# Swapping side chains on a nanobody against acyl carrier protein

The target is an acyl carrier protein from Streptomycetaceae.

Target sequence: MAEQLTSERLFVILRECAGEDDAAASGDNRIDMEFTALGYDSLALLEATARVSREYGVEIPEEALADVKTPGQFLAVVNPLTAG

Starting nanobody, numbered sequentially rather than by an antibody scheme: QVQLQESGGGLVQPGGSLRLSCAASGRIFGSSAMSWFRQAPGKEREFVAVAWWFSDYTFYADSVQGRFTVSRDDAKNTVYLQMNSLKPEDTAVYYCAISQVDPSGDPDTYWGQGTQVTVSA

Computed backbone of the complex, before any changes:
Amino acid sequence: MAEQLTSERLFVILRECAGEDDAAASGDNRIDMEFTALGYDSLALLEATARVSREYGVEIPEEALADVKTPGQFLAVVNPLTAG
Amino acid sequence: QVQLQESGGGLVQPGGSLRLSCAASGRIFGSSAMSWFRQAPGKEREFVAVAWWFSDYTFYADSVQGRFTVSRDDAKNTVYLQMNSLKPEDTAVYYCAISQVDPSGDPDTYWGQGTQVTVSA
Repeated sequence: MAEQLTSERLFVILRECAGEDDAAASGDNRIDMEFTALGYDSLALLEATARVSREYGVEIPEEALADVKTPGQFLAVVNPLTAG
Repeated sequence: QVQLQESGGGLVQPGGSLRLSCAASGRIFGSSAMSWFRQAPGKEREFVAVAWWFSDYTFYADSVQGRFTVSRDDAKNTVYLQMNSLKPEDTAVYYCAISQVDPSGDPDTYWGQGTQVTVSA
């Protein structure tokens, strides 16, 4: 049974995909910061998307991701697809 | 918190149309999604359609693609599901849901009470 993606799990996945060794952008308000401001590039985001798709068993529409700039928006794309 | 109220359900003949409404009240964040689900008797709830507040893109289950359209009226905080070319297999209770992430990063999903759609001759 698929669970909802949490911000905590997403940040773990992003760190693993980017290979980041320290928390360059930390704090409680990261969910509304743009990925680029957090230090993640498009390759890291692509890899994280693929991991989330496999881990949660969802197909994520590329068109929905085109407008995603923040972790909060990413969660909003993924979680409706896991709620079914 | 968010409260959802569906309306617009009813009895319709095959080939007919209905428009469902989902009025939302409460705090809706810009990083949110509004979805429609349905549940027929004896079946599991299934995804129907979704729209996101930060995008013009809409996405549909294969079974309704080309027949159903989701739209928004931001002034009324309301989302619609236009259902055309209805078939008996579309008979179900239709639920609207909002998925959003609160400022602490916790995901929340809020559900309406549902509205019955019955497609029968």

All structures here are predicted, and every binding outcome is computed from them rather than measured.

## Y57→F and T109→P

Binder Y57, in CDR2, rests against target P61, E63 and A64, while T109 in CDR3 hydrogen-bonds to target Q4. When introduced into this binder, the swaps have no predicted effect on binding. F57 keeps the same neighbors, and P109 only grazes Q4, so neither the tyrosine hydroxyl nor that hydrogen bond seems essential. The starting design remains the running best.

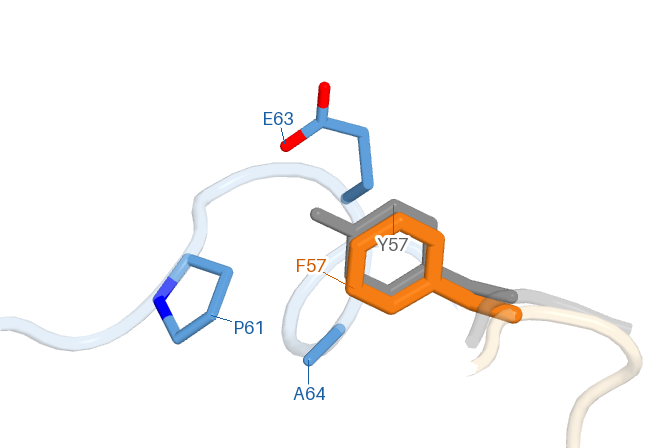
Y57→F beside target P61, E63 and A64, with the old side chain gray, the new one orange and target residues blue. Throughout, dashed lines are the polar contacts of just the one model drawn; the description keeps to bonds found in a majority of the models.

## S99→T and P107→V

In CDR3, S99 contacts target P80, and P107 contacts target Q4 and T6. According to the structural model, these swaps increase binding. T99 stays on P80, while V107 trades T6 for target L75 and N79. A branched nonpolar side chain plausibly suits that leucine, though neither swap is tested alone. This candidate becomes the running best, and both swaps carry forward.

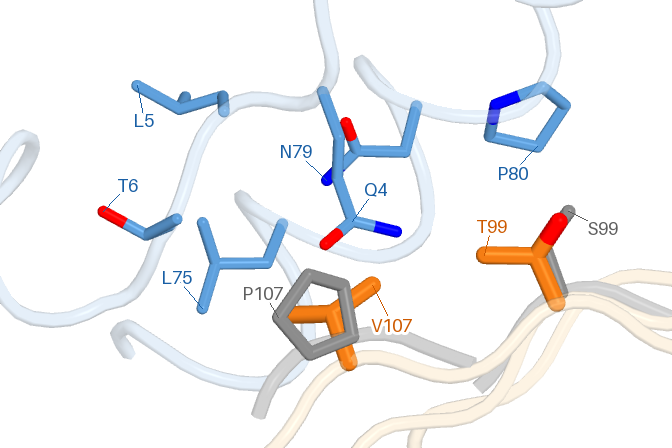
P107→V and S99→T near target Q4, L75, N79 and P80.

## A33→Y and S35→W

Both small CDR1 residues lie at the edge of contact with target P80, and A33 also skims target A76. Here is the call for this pair: predicted binding is sharply down. The model cannot place the binder with confidence, so the new contacts are unknown. Two large rings may simply not fit.

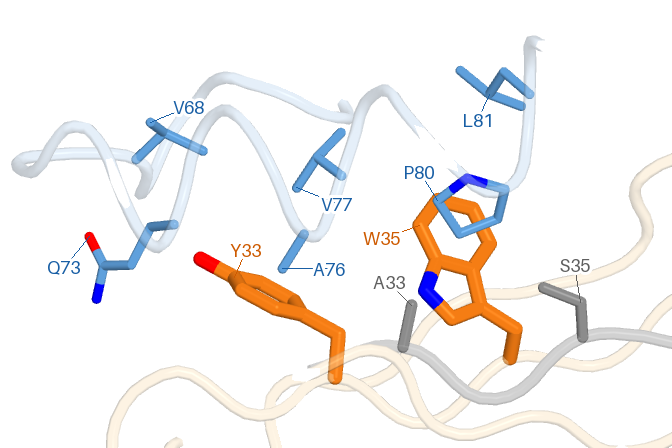
A33→Y and S35→W with target A76, V77, P80 and L81.

## Y57→F and T99→F

Binder Y57 lies on target P61, E63 and A64, and T99 on target P80. Against the target, this form is predicted to perform on a par with the running best, which stays. F57 preserves its contacts, and F99 reaches further, to target N79 and A83. Position 99 apparently has room for a ring, but the added contact brings no evident gain.

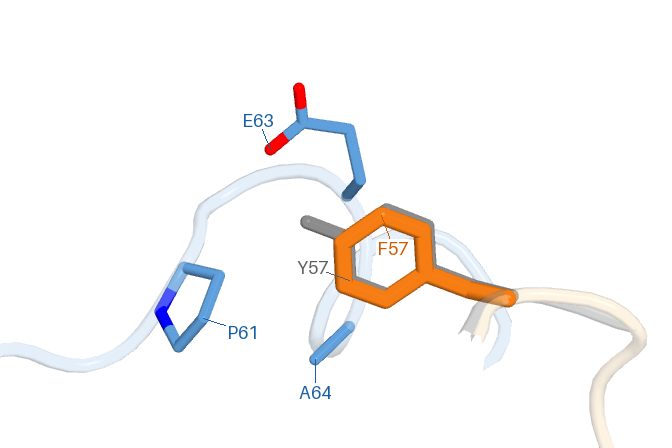
Y57→F next to target P61, E63 and A64.

## F54→T and T99→S

F54 in CDR2 covers target V68, Q73, A76 and V77, and binder T99 touches target P80. Note: these swaps are expected to weaken the complex. S99 still meets P80, but T54 finds no lasting partner. Threonine is probably too short for this largely nonpolar patch, although undoing the earlier swap at 99 may contribute.

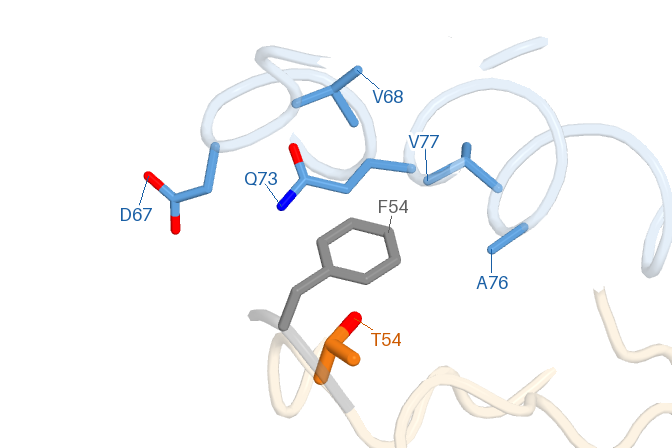
F54→T facing target V68, Q73, A76 and V77.

## P103→S and S104→N

In CDR3, P103 skims target D28, N29, I31 and D32, and S104 skims D28. In this binder, the swaps have no predicted effect on binding. The replacements also make only glancing contact, which suggests that this stretch contributes little. Neither is kept.

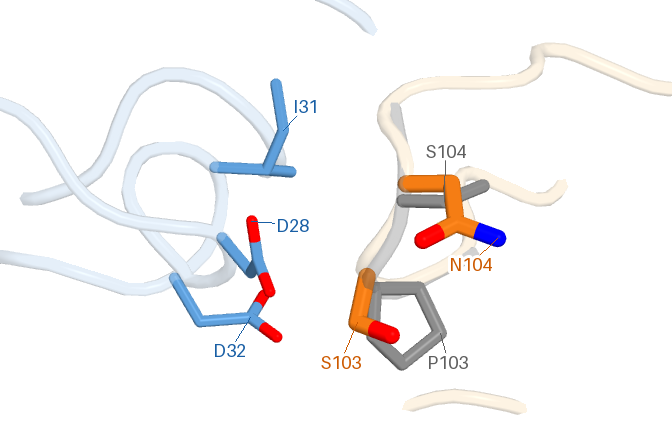
P103→S and S104→N near target D28, I31 and D32.

## S32→T and W52→F

S32 in CDR1 brushes target A76. W52 in CDR2 contacts target A64, A76 and V77 and hydrogen-bonds to the A76 backbone. According to the structural model, the pair leaves binding about the same. T32 remains marginal, while F52 keeps only V77 and lacks the indole NH for a hydrogen bond. The contacts do not explain why these losses are tolerated. The running best stands.

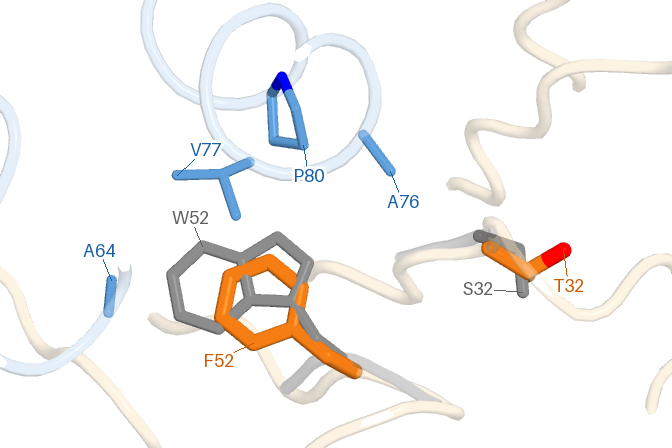
W52→F and S32→T with target A64, A76 and V77.

## F54→Y and G105→R

Binder F54 sits on target V68, Q73, A76 and V77, and the backbone of G105 in CDR3 hydrogen-bonds to target S7. The call here is that predicted binding is down. Y54 gains target D67 and a hydrogen bond to the Q73 backbone, but leaves A76 and V77. R105 makes no stable contact, although binder D106 now bonds to the S7 backbone. Either the displaced ring or the loss of a flexible glycine could be responsible.

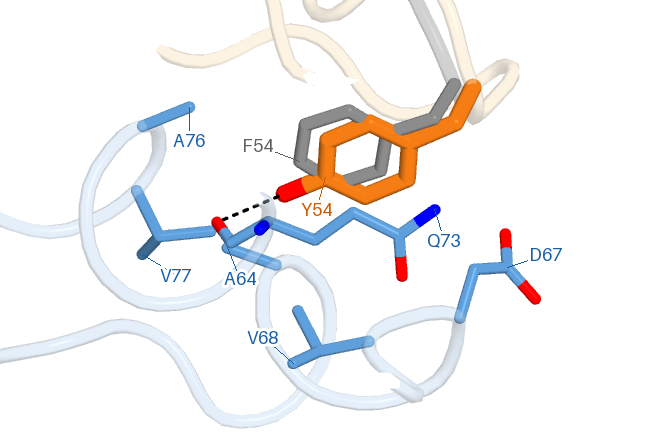
F54→Y among target D67, V68, Q73, A76 and V77.

## V50→Q and D102→I

V50 in CDR2 rests on target P80, and D102 in CDR3 grazes target I31. This form is predicted to perform on a par with the running best and is not adopted. Q50 hydrogen-bonds to the backbone of target V77, while binder W52 loses its hold on target A76. I102 stays peripheral. Gains and losses may roughly cancel.

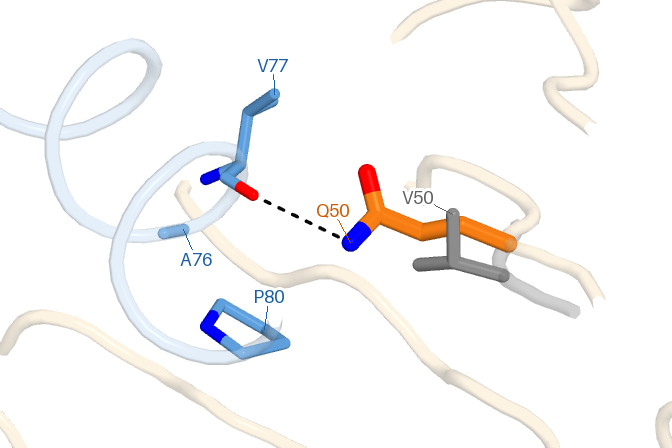
V50→Q beside target A76, V77 and P80.

## G30→S and D108→S

Neither G30 in CDR1 nor D108 in CDR3 touches the target consistently. These swaps are expected to leave the complex unchanged. Both serines also stay out of contact, the likely reason they matter so little. The running best is retained.

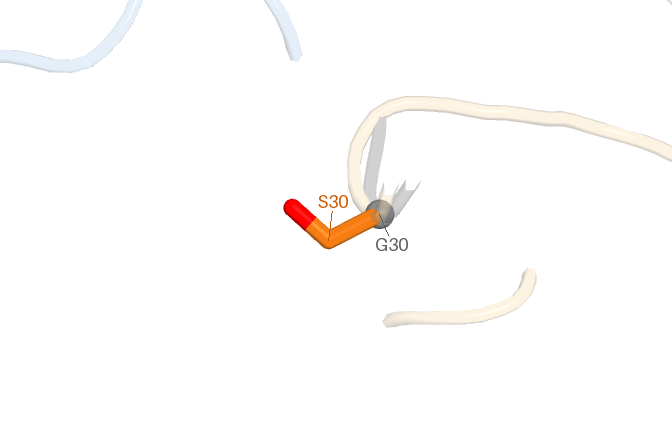
G30→S, with no target residue close enough to be drawn.

## Y57→P and V107→A

Binder Y57 contacts target P61, E63 and A64, and V107 contacts target Q4, L75 and N79. When introduced together, the swaps severely impair predicted binding. P57 only brushes A64, and A107 scarcely reaches L75 and N79. Two separate patches lose their packing at once, and proline may also distort CDR2. The blame cannot be divided between them.

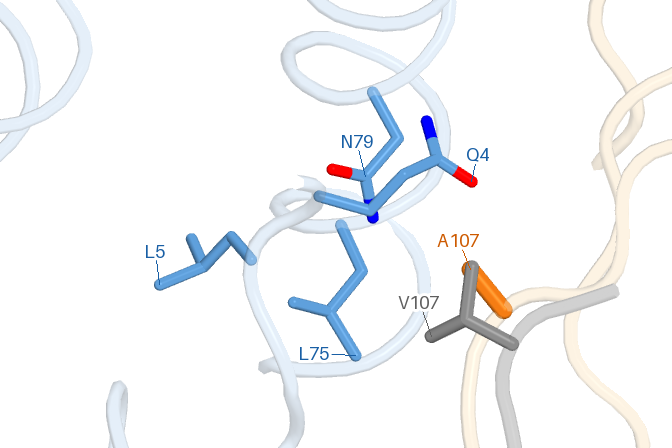
V107→A near target Q4, L75 and N79.

## S31→E and F54→G

S31 in CDR1 touches target G72, while binder F54 covers target V68, Q73, A76 and V77. According to the structural model, these swaps decrease binding. E31 hydrogen-bonds to Q73, but G54 has no side chain to fill the patch, and neighboring S55 loses its bond to target D67. As with threonine, the missing ring is the likely cost.

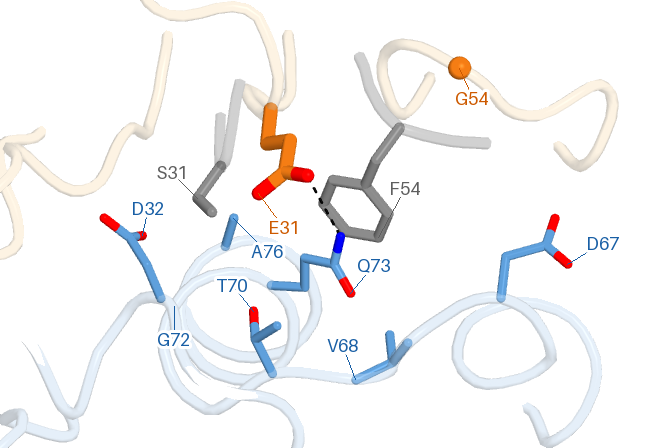
S31→E and F54→G with target D67, V68, G72, Q73 and A76.

## S35→K and Y57→N

Binder S35 is barely within reach of target P80, and Y57 spans target P61, E63 and A64. The call for this candidate: predicted binding is down. K35 and N57 hydrogen-bond to the backbones of P80 and E63, respectively. However, position 57 loses P61 and A64, and binder F37, F47 and V50 lose target A83, L81 and P80, in that order. The new polar bonds apparently cannot replace this nonpolar packing.

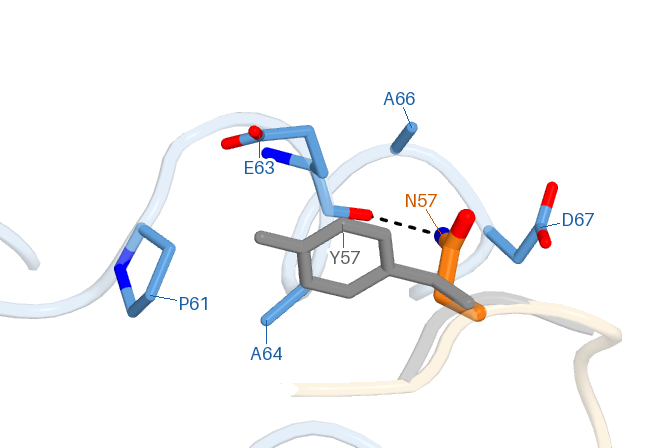
Y57→N alongside target P61, E63 and A64.

## A33→G and S35→D

Binder A33 skims target A76 and P80, and S35 skims P80. Against the target, this form is predicted to perform worse than the running best. G33 no longer reaches P80, D35 presses against it, and framework residue F47 loses target L81. A charge beside a nonpolar proline may be costly, or glycine may loosen the binder locally.

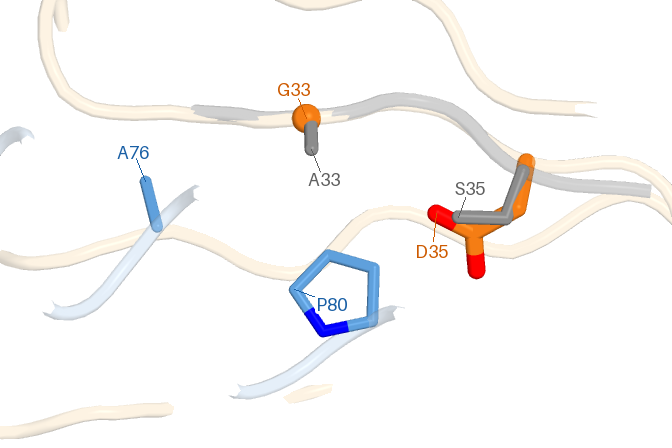
A33→G and S35→D near target A76 and P80.

## S31→N and P103→Y

Binder S31 touches target G72, and P103 lies loosely near target D28, N29, I31 and D32. Note: the pair is expected to leave binding essentially unchanged. N31 keeps G72 and adds a hydrogen bond to D32, while Y103 remains peripheral. An exposed hydrogen bond competes with water, which may limit its value. This candidate is set aside.

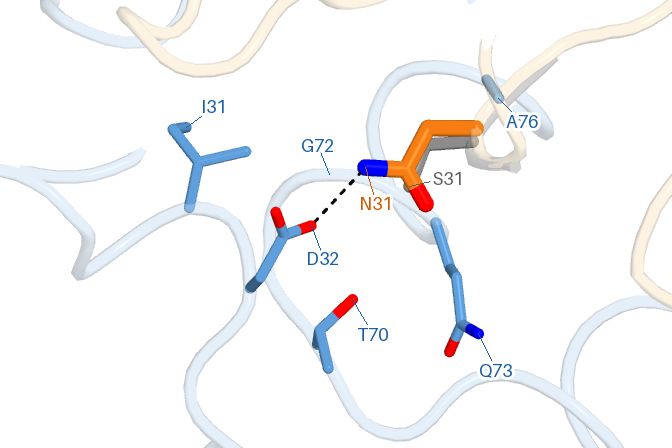
S31→N with target D32 and G72.

## S31→N and W53→S

Binder S31 contacts target G72, whereas W53 in CDR2 has no persistent target contact. When introduced into this binder, the swaps improve predicted binding. N31 again bonds to target D32, and S53 stays clear of the target. Since N31 brought no gain alongside Y103, removing the tryptophan may matter, perhaps by letting CDR2 settle differently. The contacts alone do not explain it. This candidate becomes the running best, carrying both swaps.

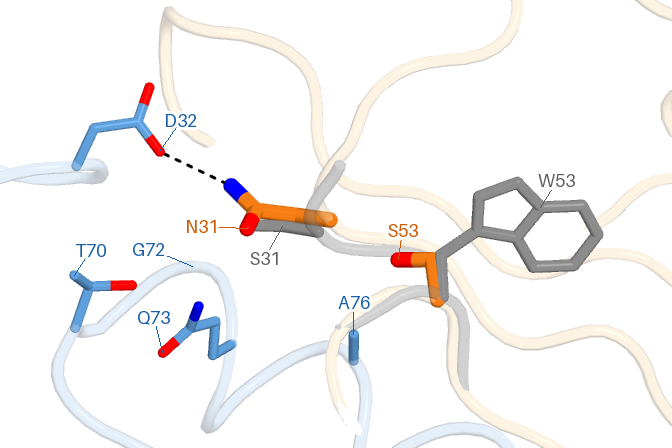
S31→N and W53→S with target D32, G72, Q73 and A76.

## N31→S and Y57→F

Binder N31 bonds to target D32 and touches G72, while Y57 rests on target P61, E63 and A64. According to the structural model, these swaps leave binding unaffected. S31 gives up the D32 bond, and F57 keeps the tyrosine's contacts. That bond again looks dispensable, which points toward W53→S as the source of the previous gain. The running best holds.

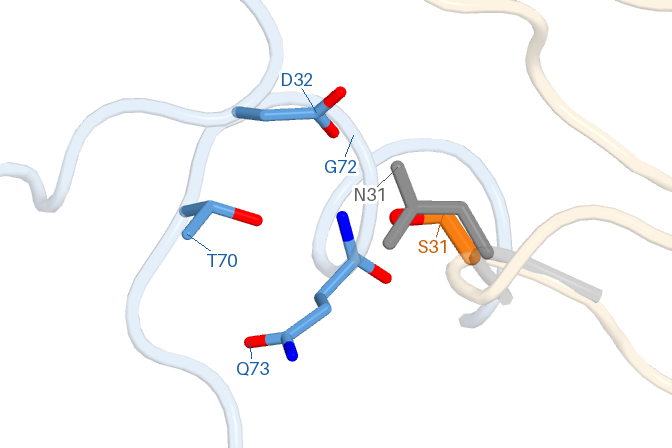
N31→S near target D32 and G72.

## The overall best design

The best design combines S31→N, W53→S, S99→T and P107→V. Its interface is modelled with confidence, and its predicted binding is far better than that of the start.

Final sequence: QVQLQESGGGLVQPGGSLRLSCAASGRIFGNSAMSWFRQAPGKEREFVAVAWSFSDYTFYADSVQGRFTVSRDDAKNTVYLQMNSLKPEDTAVYYCAITQVDPSGDVDTYWGQGTQVTVSA

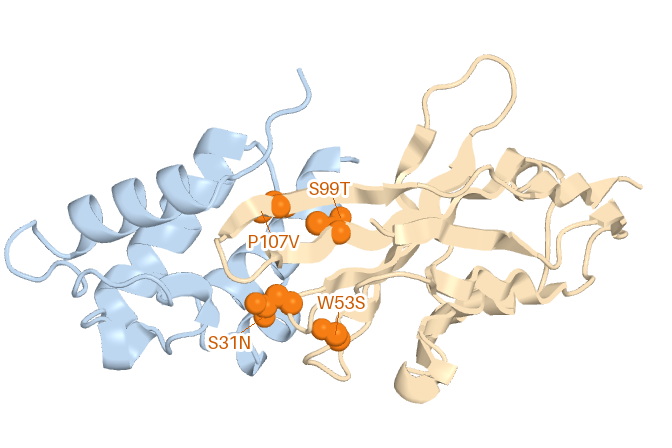
The final complex, with the target pale blue, the binder pale orange and side chains that differ from the start as orange spheres.

## What this target wants

The predictions favor mostly nonpolar packing against the target's helices. Aromatic CDR2 residues appear to carry much of it, with W52 and F54 over target A76 and V77, and Y57 and F59 by target P61. Phenylalanine is favored at binder position 54, while 57 accepts tyrosine or phenylalanine, and 52 tolerates phenylalanine.

In CDR3, the favored design sets V101 and V107 against target L75, and T99 against target P80. Framework F37 and F47 extend the contact to target A83 and L81, and binder S55 and G105 hydrogen-bond to target D67 and S7. Serine is the favored choice at binder 53, while 30, 102 to 104 and 108 appear tolerant.

Although every swap comes with a partner, the predictions argue against bulk at binder 33 and 35, charge at 35, losing the ring at 54 or 57, and probably shrinking 107. Extra hydrogen bonds show little sign of making up for lost packing.